# A nanobody against a GYD family protein

The target is a GYD family protein from Halodesulfurarchaeum, possibly a single domain of it. The binding site is mostly helical. One stretch presents a small alanine, exposed glutamates and a methionine, and another adds glutamines, an arginine and a second methionine.

Target sequence: MPTYIRLTNLTADGFAEIEQSASRTEQMKAMAEEMGGEIKDVFLTMGDFDFVTIAEFPNDQMYTQFALRFAEKGVADTETLKAIDEPEYLDLVQNL

Starting nanobody: QVQLVESGGGLVQAGGSLRLSCAASGFTISTYYAHWYRQAPGKEREWVAAINRDGGDTHYADSVKGRFTISRDNAKNTVYLQMNSLKPEDTAVYYCNVVIYDDDGRFEKYWGQGTQVTVSA

The two are predicted to dock like this:
């Protein structure tokens, strides 16, 4: 399954209700599962982003549907990286 | 009691067609996305197709796109997979799947027992 790295910053609305962030994270995990995906890891981070999330989804279209549905909540702004895992990366290099 | 029951599998020649059914009981399937997965012997279970709650939006794995069609009849509480132009590579046990969750983010995955599809060369 393709891997997606989500780089997330909370909006002002997201920070105003920060006490709900754990519940919002569990809802994100459930929404991912409904869309055929899985949230593998969630990190609270210091630096340019508030959270980093590692997710797997069946394809870009299912991931995009998930991302749009989650974005409708207005609590976070997210940048997405589509990731190539280490085994596949090594195979690509070996075929140069 | 939440239950999914797949049916419609069998033996078919390459190039043939099959229609799988997934009958739901103990819950209203129209409340959820529905998925088809498959598992070939010695392989991991792979995602095949998804359909949204009202049937207006469908998604497919690249390996089946253009050959398979997922559909639903919410009045019958049933999801279908029409499989055309079948290949030997499509040989697998096919599973229906839904994820049921509440407002607290608690969820459970439900799977049927599976239905065998065998495509002979």
């Amino acid at each position: 399954m393709p891997t997606y790295i989500r780089l997330t910053n909370l909006t002002a609305d997201g920070f105003a209700e920060i006490e709900q962030s754990a519940s919002r994270t569990e809802q994100m995990k459930a929404m991912a599962e409904e869309m055929g995906g899985e949230i593998k890891d969630v990190f609270l981070t210091m630096g340019d982003f508030d959270f980093v999330t590692i997710a797997e989804f069946p394809n870009d279209q299912m991931y995009t549907q998930f991302a749009l549905r989650f974005a409708e909540k207005g609590v976070a702004d997210t940048e997405t990286l589509k990731a190539i895992d280490e085994p596949e990366y090594l195979d690509l290099v070996q075929n140069l | 009691q939440v239950q999914l029951v797949e049916s419609g599998g069998g033996l078919v020649q390459a190039g043939g067609s099959l229609r799988l059914s997934c009958a739901a009981s103990g819950f209203t399937i129209s409340t959820y996305y529905a998925h088809w997965y498959r598992q070939a012997p010695g392989k991991e279970r792979e995602w095949v197709a998804a359909i949204n709650r009202d049937g207006g939006d469908t998604h497919y794995a690249d390996s089946v796109k253009g050959r398979f069609t997922i559909s639903r009849d919410n009045a019958k509480n049933t999801v279908y997979l029409q499989m055309n132009s079948l290949k030997p590579e499509d040989t697998a046990v096919y599973y229906c799947n839904v994820v049921i969750y509440d407002d607290d983010g608690r969820f459970e995955k439900y799977w049927g027992q599976g239905t065998q599809v065998t495509v002979s060369a």

Numbering runs sequentially along each chain, not by an antibody scheme. Every structure and outcome here comes from computer prediction, with no laboratory measurement. Each variant makes substitutions in the nanobody and is compared with the working design, the best so far.

## CDR3 and CDR1 around target Glu34

The first variant is I100R+Y101M, both in CDR3. Ile100 has no stable target contact, while Tyr101 packs against target Ala30 and Glu34 and hydrogen-bonds to the latter. Predicted binding is greatly reduced, and the starting design stays. No reliable binding pose emerges. Methionine lacks tyrosine's hydroxyl, which may be part of the reason.

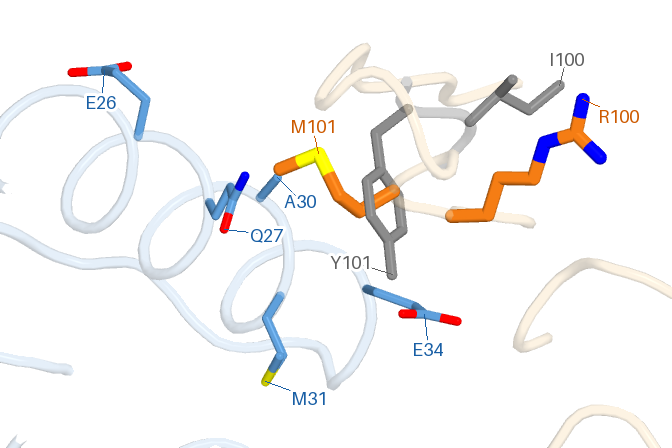
I100R+Y101M overlaid on the earlier pose near target Ala30 and Glu34, with old side chains gray, new ones orange and target residues blue. Throughout, dashed lines are the polar contacts of just the one model drawn; the discussion ignores those that don't recur across predictions.

Y101M+D104R makes the same tyrosine substitution and replaces Asp104, which grazes target Glu26. This variant is expected to be a weaker binder and is dropped. Met101 only brushes target Ala30, Arg104 finds no lasting partner, and binder Asp103 loses its backbone hydrogen bond to target Gln27. The lost polar contacts probably contribute.

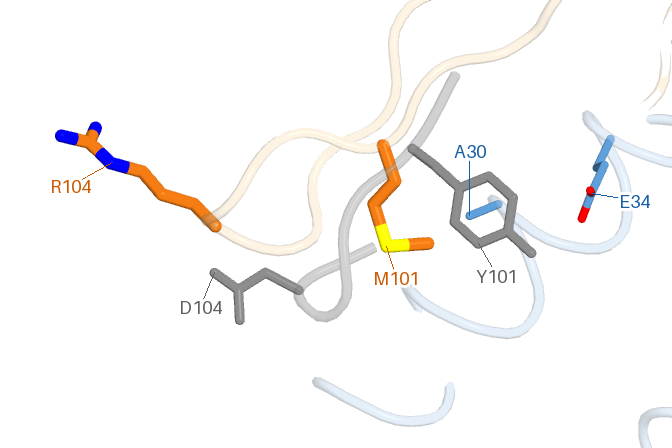
Y101M+D104R with target Ala30 and Glu34.

Y32F+Y101W changes both Tyr101 and CDR1's Tyr32, which lies in light contact with target Glu34. The pair is predicted to destabilize the complex severely and is not kept. Its placement is uncertain. Both hydroxyls near the glutamate are gone, and tryptophan adds bulk, so either polarity or fit could be responsible.

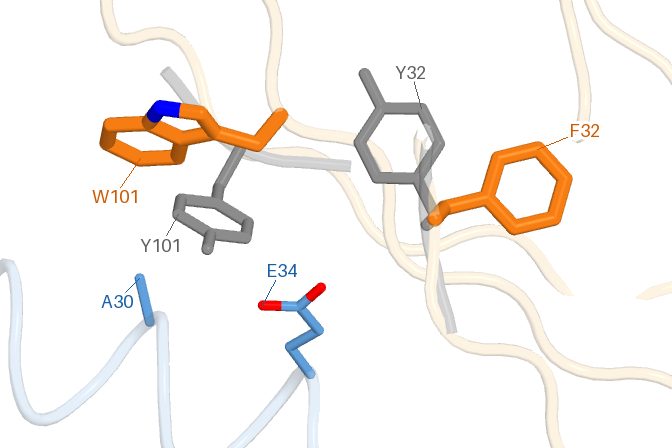
Y32F+Y101W superimposed on the earlier pose, with target Ala30 and Glu34.

In Y33Q+G105M, the outgoing CDR1 tyrosine rests on target Glu34 and Met35, and the CDR3 glycine skims target Glu26, Gln27 and Ala30. The change is predicted to be very harmful and is discarded. Without a dependable structure, the effects of removing a ring and adding a side chain cannot be separated.

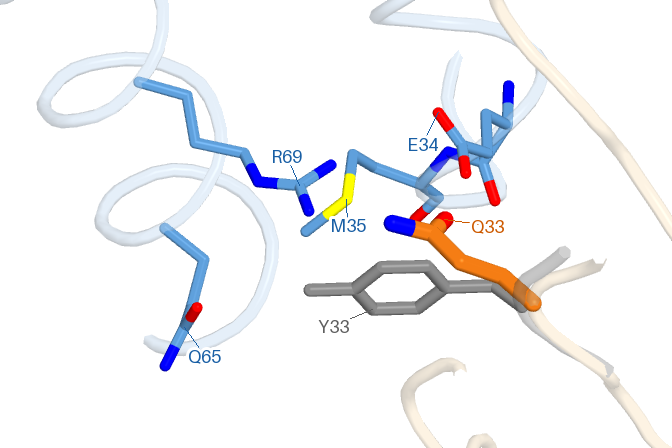
Y33Q laid onto the earlier pose, with target Glu34, Met35, Gln65 and Arg69.

Y32L+V99T replaces Tyr32, at the edge of target Glu34, and CDR3's Val99, which packs on target Glu33 and Glu34. A much weaker binder is expected, so the working design stands. The model settles on no clear pose. Leucine may be a poor neighbour for a carboxylate, although the threonine could also contribute.

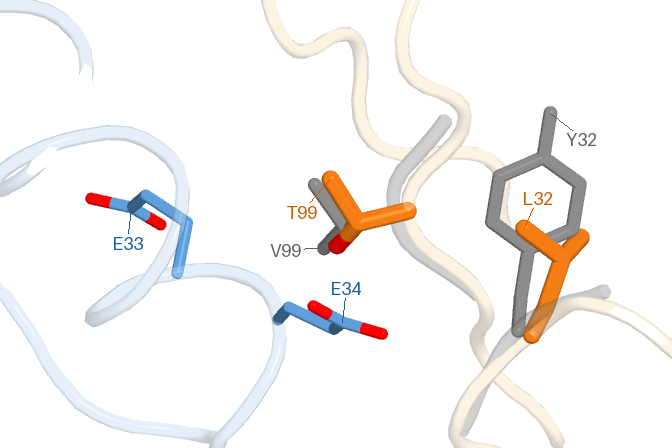
Y32L+V99T overlaid on the earlier pose beside target Glu33 and Glu34.

Y33V+V99I alters two residues that lie against target Glu34, Tyr33 also reaching target Met35 and Val99 reaching target Glu33. Predicted binding is sharply reduced, and neither substitution is retained. No trustworthy complex is modelled. Shrinking one side chain while enlarging the other may spoil the fit around the helix.

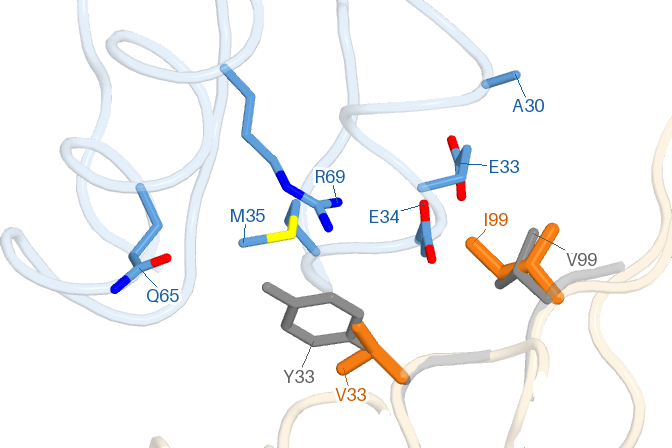
Y33V+V99I placed on the earlier pose, with target Glu33, Glu34 and Met35.

## The methionine patch and the acidic helix

H35L+H59M exchanges two histidines. His35, in CDR1, hydrogen-bonds to the backbone of target Glu34 and packs on target Met35, while His59, in CDR2, lies against target Met62. The variant is predicted to be strongly destabilizing and is set aside. Its pose is unresolved. Hydrophobic side chains often suit methionine, but leucine cannot reproduce the histidine's hydrogen bond, a plausible cost.

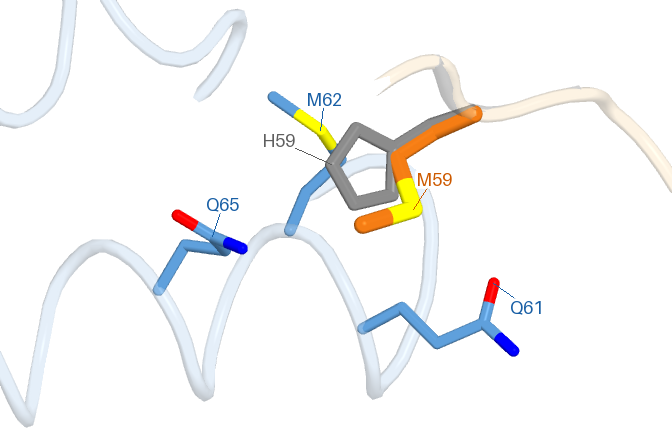
H59M overlaid on the earlier pose, with target Gln61, Met62 and Gln65.

R53A+V99T pairs the threonine substitution over target Glu33 and Glu34 with removal of CDR2's Arg53, which forms a salt bridge to target Glu34 but sits near the positive target Arg69. This is predicted to be harmless, though with no clear gain it is not adopted. Ala53 makes no steady contact. Thr99 keeps valine's packing and adds a hydrogen bond to the target Glu33 backbone. That bond and relief of the repulsion may offset the lost salt bridge. Since threonine is tolerated here, suspicion in Y32L+V99T shifts toward the leucine.

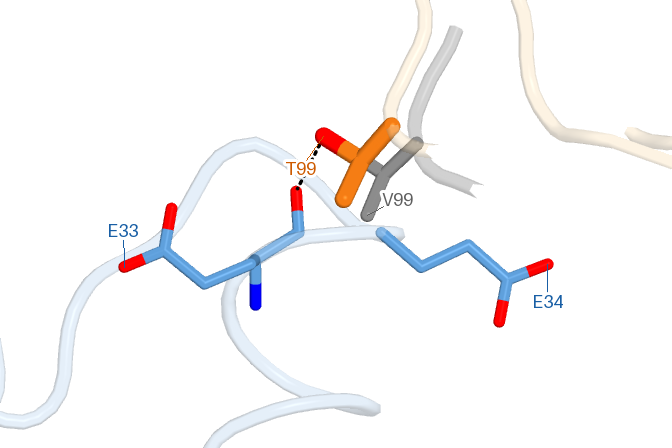
V99T with target Glu33 and Glu34.

H35Y+F107L replaces His35, the partner of target Met35 and the Glu34 backbone, and CDR3's Phe107, which covers target Ala30 and Glu33. Binding is predicted to be far weaker, and the variant goes no further. The model cannot place it with confidence. Tyrosine may be too long for the histidine's position, or leucine may cover the helix less well.

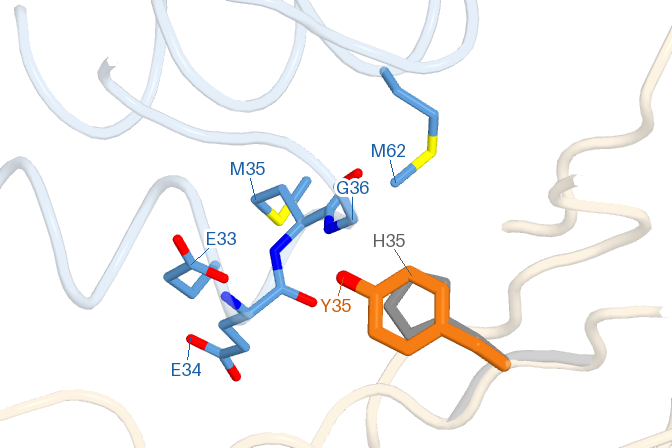
H35Y superimposed on the earlier pose, with target Glu34, Met35 and Gly36.

Y101L+F107L removes both CDR3 rings that pack on target Ala30, including the one that hydrogen-bonds to target Glu34. A large destabilization is predicted, leaving the working design in place. No convincing pose is found. The leucines preserve hydrophobicity but offer neither a flat face nor a hydroxyl, and either loss could matter.

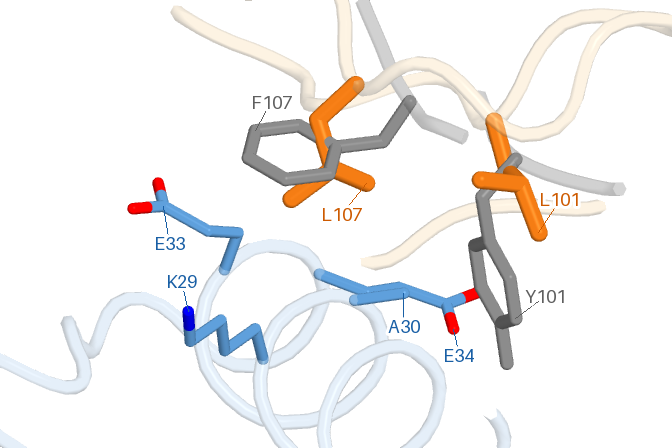
Y101L+F107L with target Lys29, Ala30, Glu33 and Glu34.

## The rim and centre of the site

Y32T+G105R changes two residues with only glancing contacts, Tyr32 with target Glu34 and Gly105 with target Glu26, Gln27 and Ala30. Predicted binding is essentially unchanged, and the variant is not carried forward. Thr32 and the backbone of binder Tyr33 now hydrogen-bond to target Glu34, and Arg105 bonds to target Ser23. Binder Asp103 loses its bond to target Gln27. New hydrogen bonds need not bring a net gain, perhaps because they replace bonds to water.

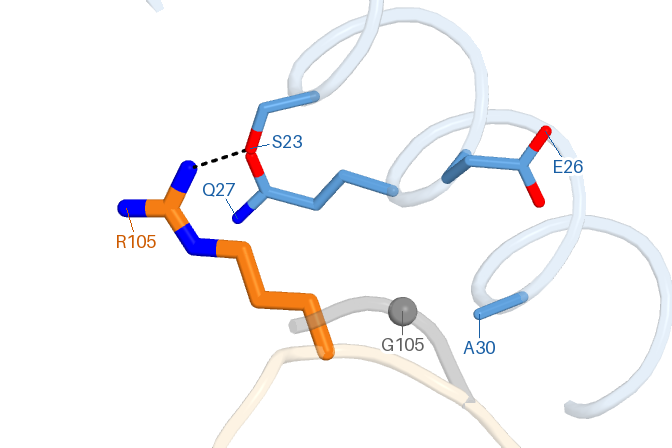
G105R with target Ser23, Glu26, Gln27 and Ala30.

H59N+Y101K takes His59 off target Met62 and Tyr101 off target Ala30 and Glu34. It is expected to be a far weaker binder and is rejected. The binding geometry is uncertain. Lysine might seem a natural partner for glutamate, but its long chain may fit poorly, and asparagine offers the methionine less surface.

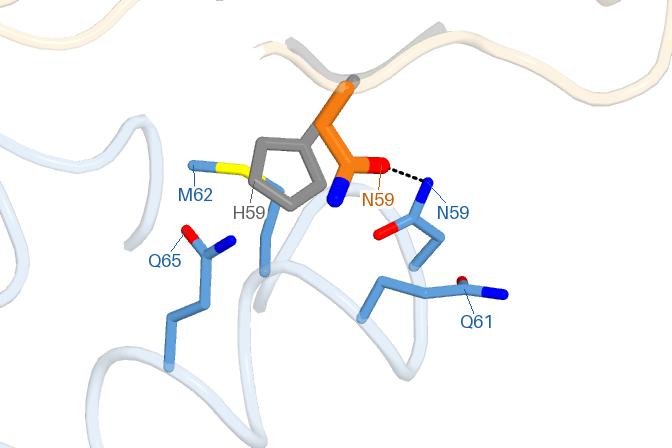
H59N on the binder, with the target's own Asn59, Gln61, Met62 and Gln65.

Y101S+D103T again replaces the tyrosine over target Ala30 and Glu34, along with Asp103, whose backbone bonds to target Gln27. The pair is predicted to be helpful and becomes the working design. Ser101 keeps a hydrogen bond to target Glu34 without the ring's packing, Thr103 only brushes target Gln27, and binder Tyr33 gains packing on target Met62. A compact hydroxyl may let the loop settle better, and removing a negative charge near an acidic helix may also help. Neither substitution can be credited alone.

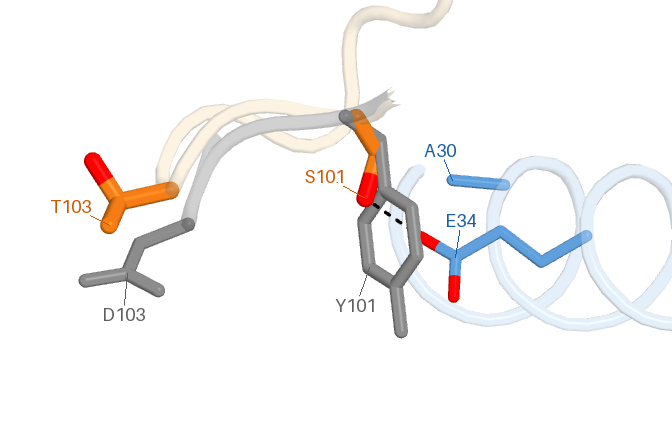
Y101S+D103T with target Ala30 and Glu34.

## CDR2 and its neighbouring loops

On this new background, D57Y+V99P replaces CDR2's Asp57, hydrogen-bonded to target Gln65, and Val99, packed on target Glu33 and Glu34. Predicted binding falls steeply, and the pair is not kept. There is no reliable pose to inspect. Proline may distort the base of CDR3, or tyrosine may crowd the CDR2 contact.

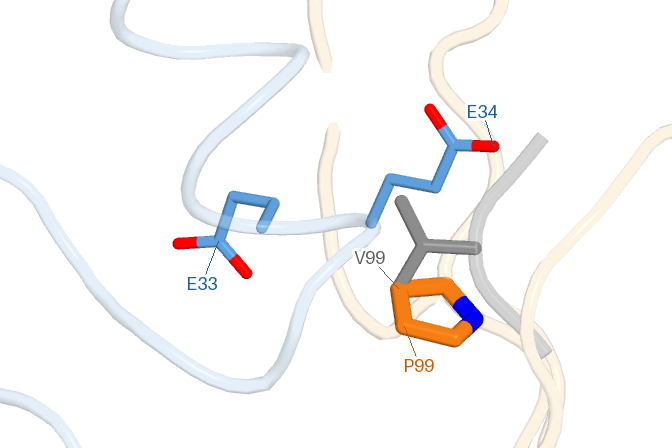
V99P with target Glu33 and Glu34.

Y33N+N52L changes Tyr33, now packed on target Met35 and Met62, and CDR2's Asn52, which has no persistent target contact. The variant is predicted to stabilize the complex and takes over as the working design. Asn33 rests on target Glu34 and hydrogen-bonds to its backbone. Leu52 packs against target Gln65, while binder Asp57 loses its bond to that residue. The new contacts appear to outweigh the lost ones. Asparagine's short reach may suit the backbone bond better than glutamine's, although the two were tried with different partners.

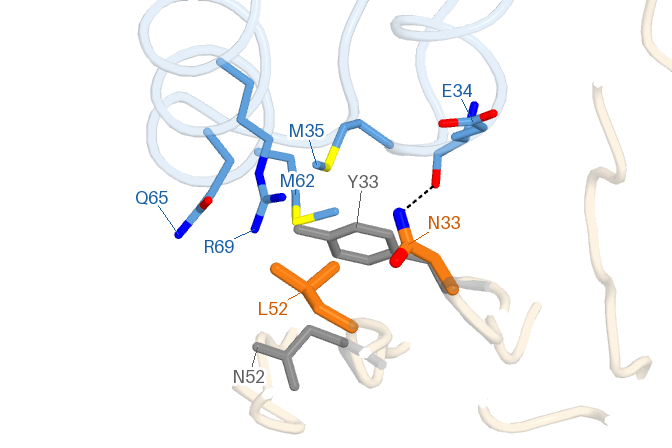
Y33N+N52L with target Glu34, Met35, Met62, Gln65 and Arg69.

L52N+S101Y restores two starting residues, replacing the leucine on target Gln65 and the serine bonded to target Glu34. The reversal is predicted to be very harmful and is discarded. No well-defined pose remains, even though both residues were accommodated in the starting design. This suggests that Asn33 and Thr103 depend on Leu52, Ser101 or both.

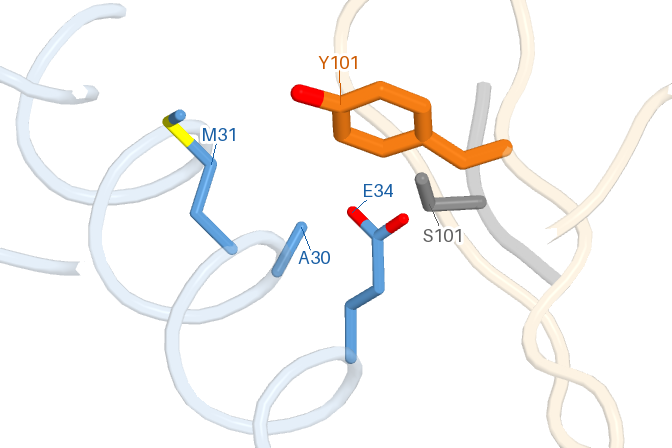
S101Y with target Ala30, Met31 and Glu34.

## What the target wants from a binder

The best design carries Y33N+N52L+Y101S+D103T and is expected to be a much stronger binder than the start, with a confidently modelled interface.

Final nanobody: QVQLVESGGGLVQAGGSLRLSCAASGFTISTYNAHWYRQAPGKEREWVAAILRDGGDTHYADSVKGRFTISRDNAKNTVYLQMNSLKPEDTAVYYCNVVISDTDGRFEKYWGQGTQVTVSA

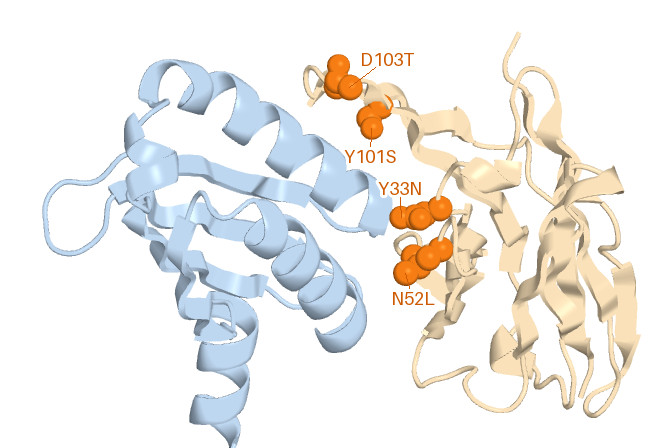
The final complex, with the target pale blue, the binder pale orange and side chains that differ from the start as orange spheres.

The predictions favor surrounding target Glu34 with well-placed polar groups. Binder Asn33 and His35 bond to its backbone, and Ser101 supplies a compact hydroxyl. Arg53 adds a salt bridge, though this seems dispensable, at least alongside Thr99. Along the same helix, a small branched residue at binder position 99 and the ring of Phe107 provide packing, Lys109 pairs with target Glu33, and the Thr103 backbone bonds to target Gln27 in the final model.

The other side of the site favors packing. Framework Trp47 covers target Pro58 and joins binder Ala50 and His59 around target Met62, while hydrophobic Leu52 lies against target Gln65.

The predictions argue against methionine, leucine, tryptophan or lysine at binder position 101, against proline or isoleucine at 99, and against replacing His35, His59 or Phe107. Because all substitutions were made in pairs, these cautions are provisional, and the favored residues are best kept together.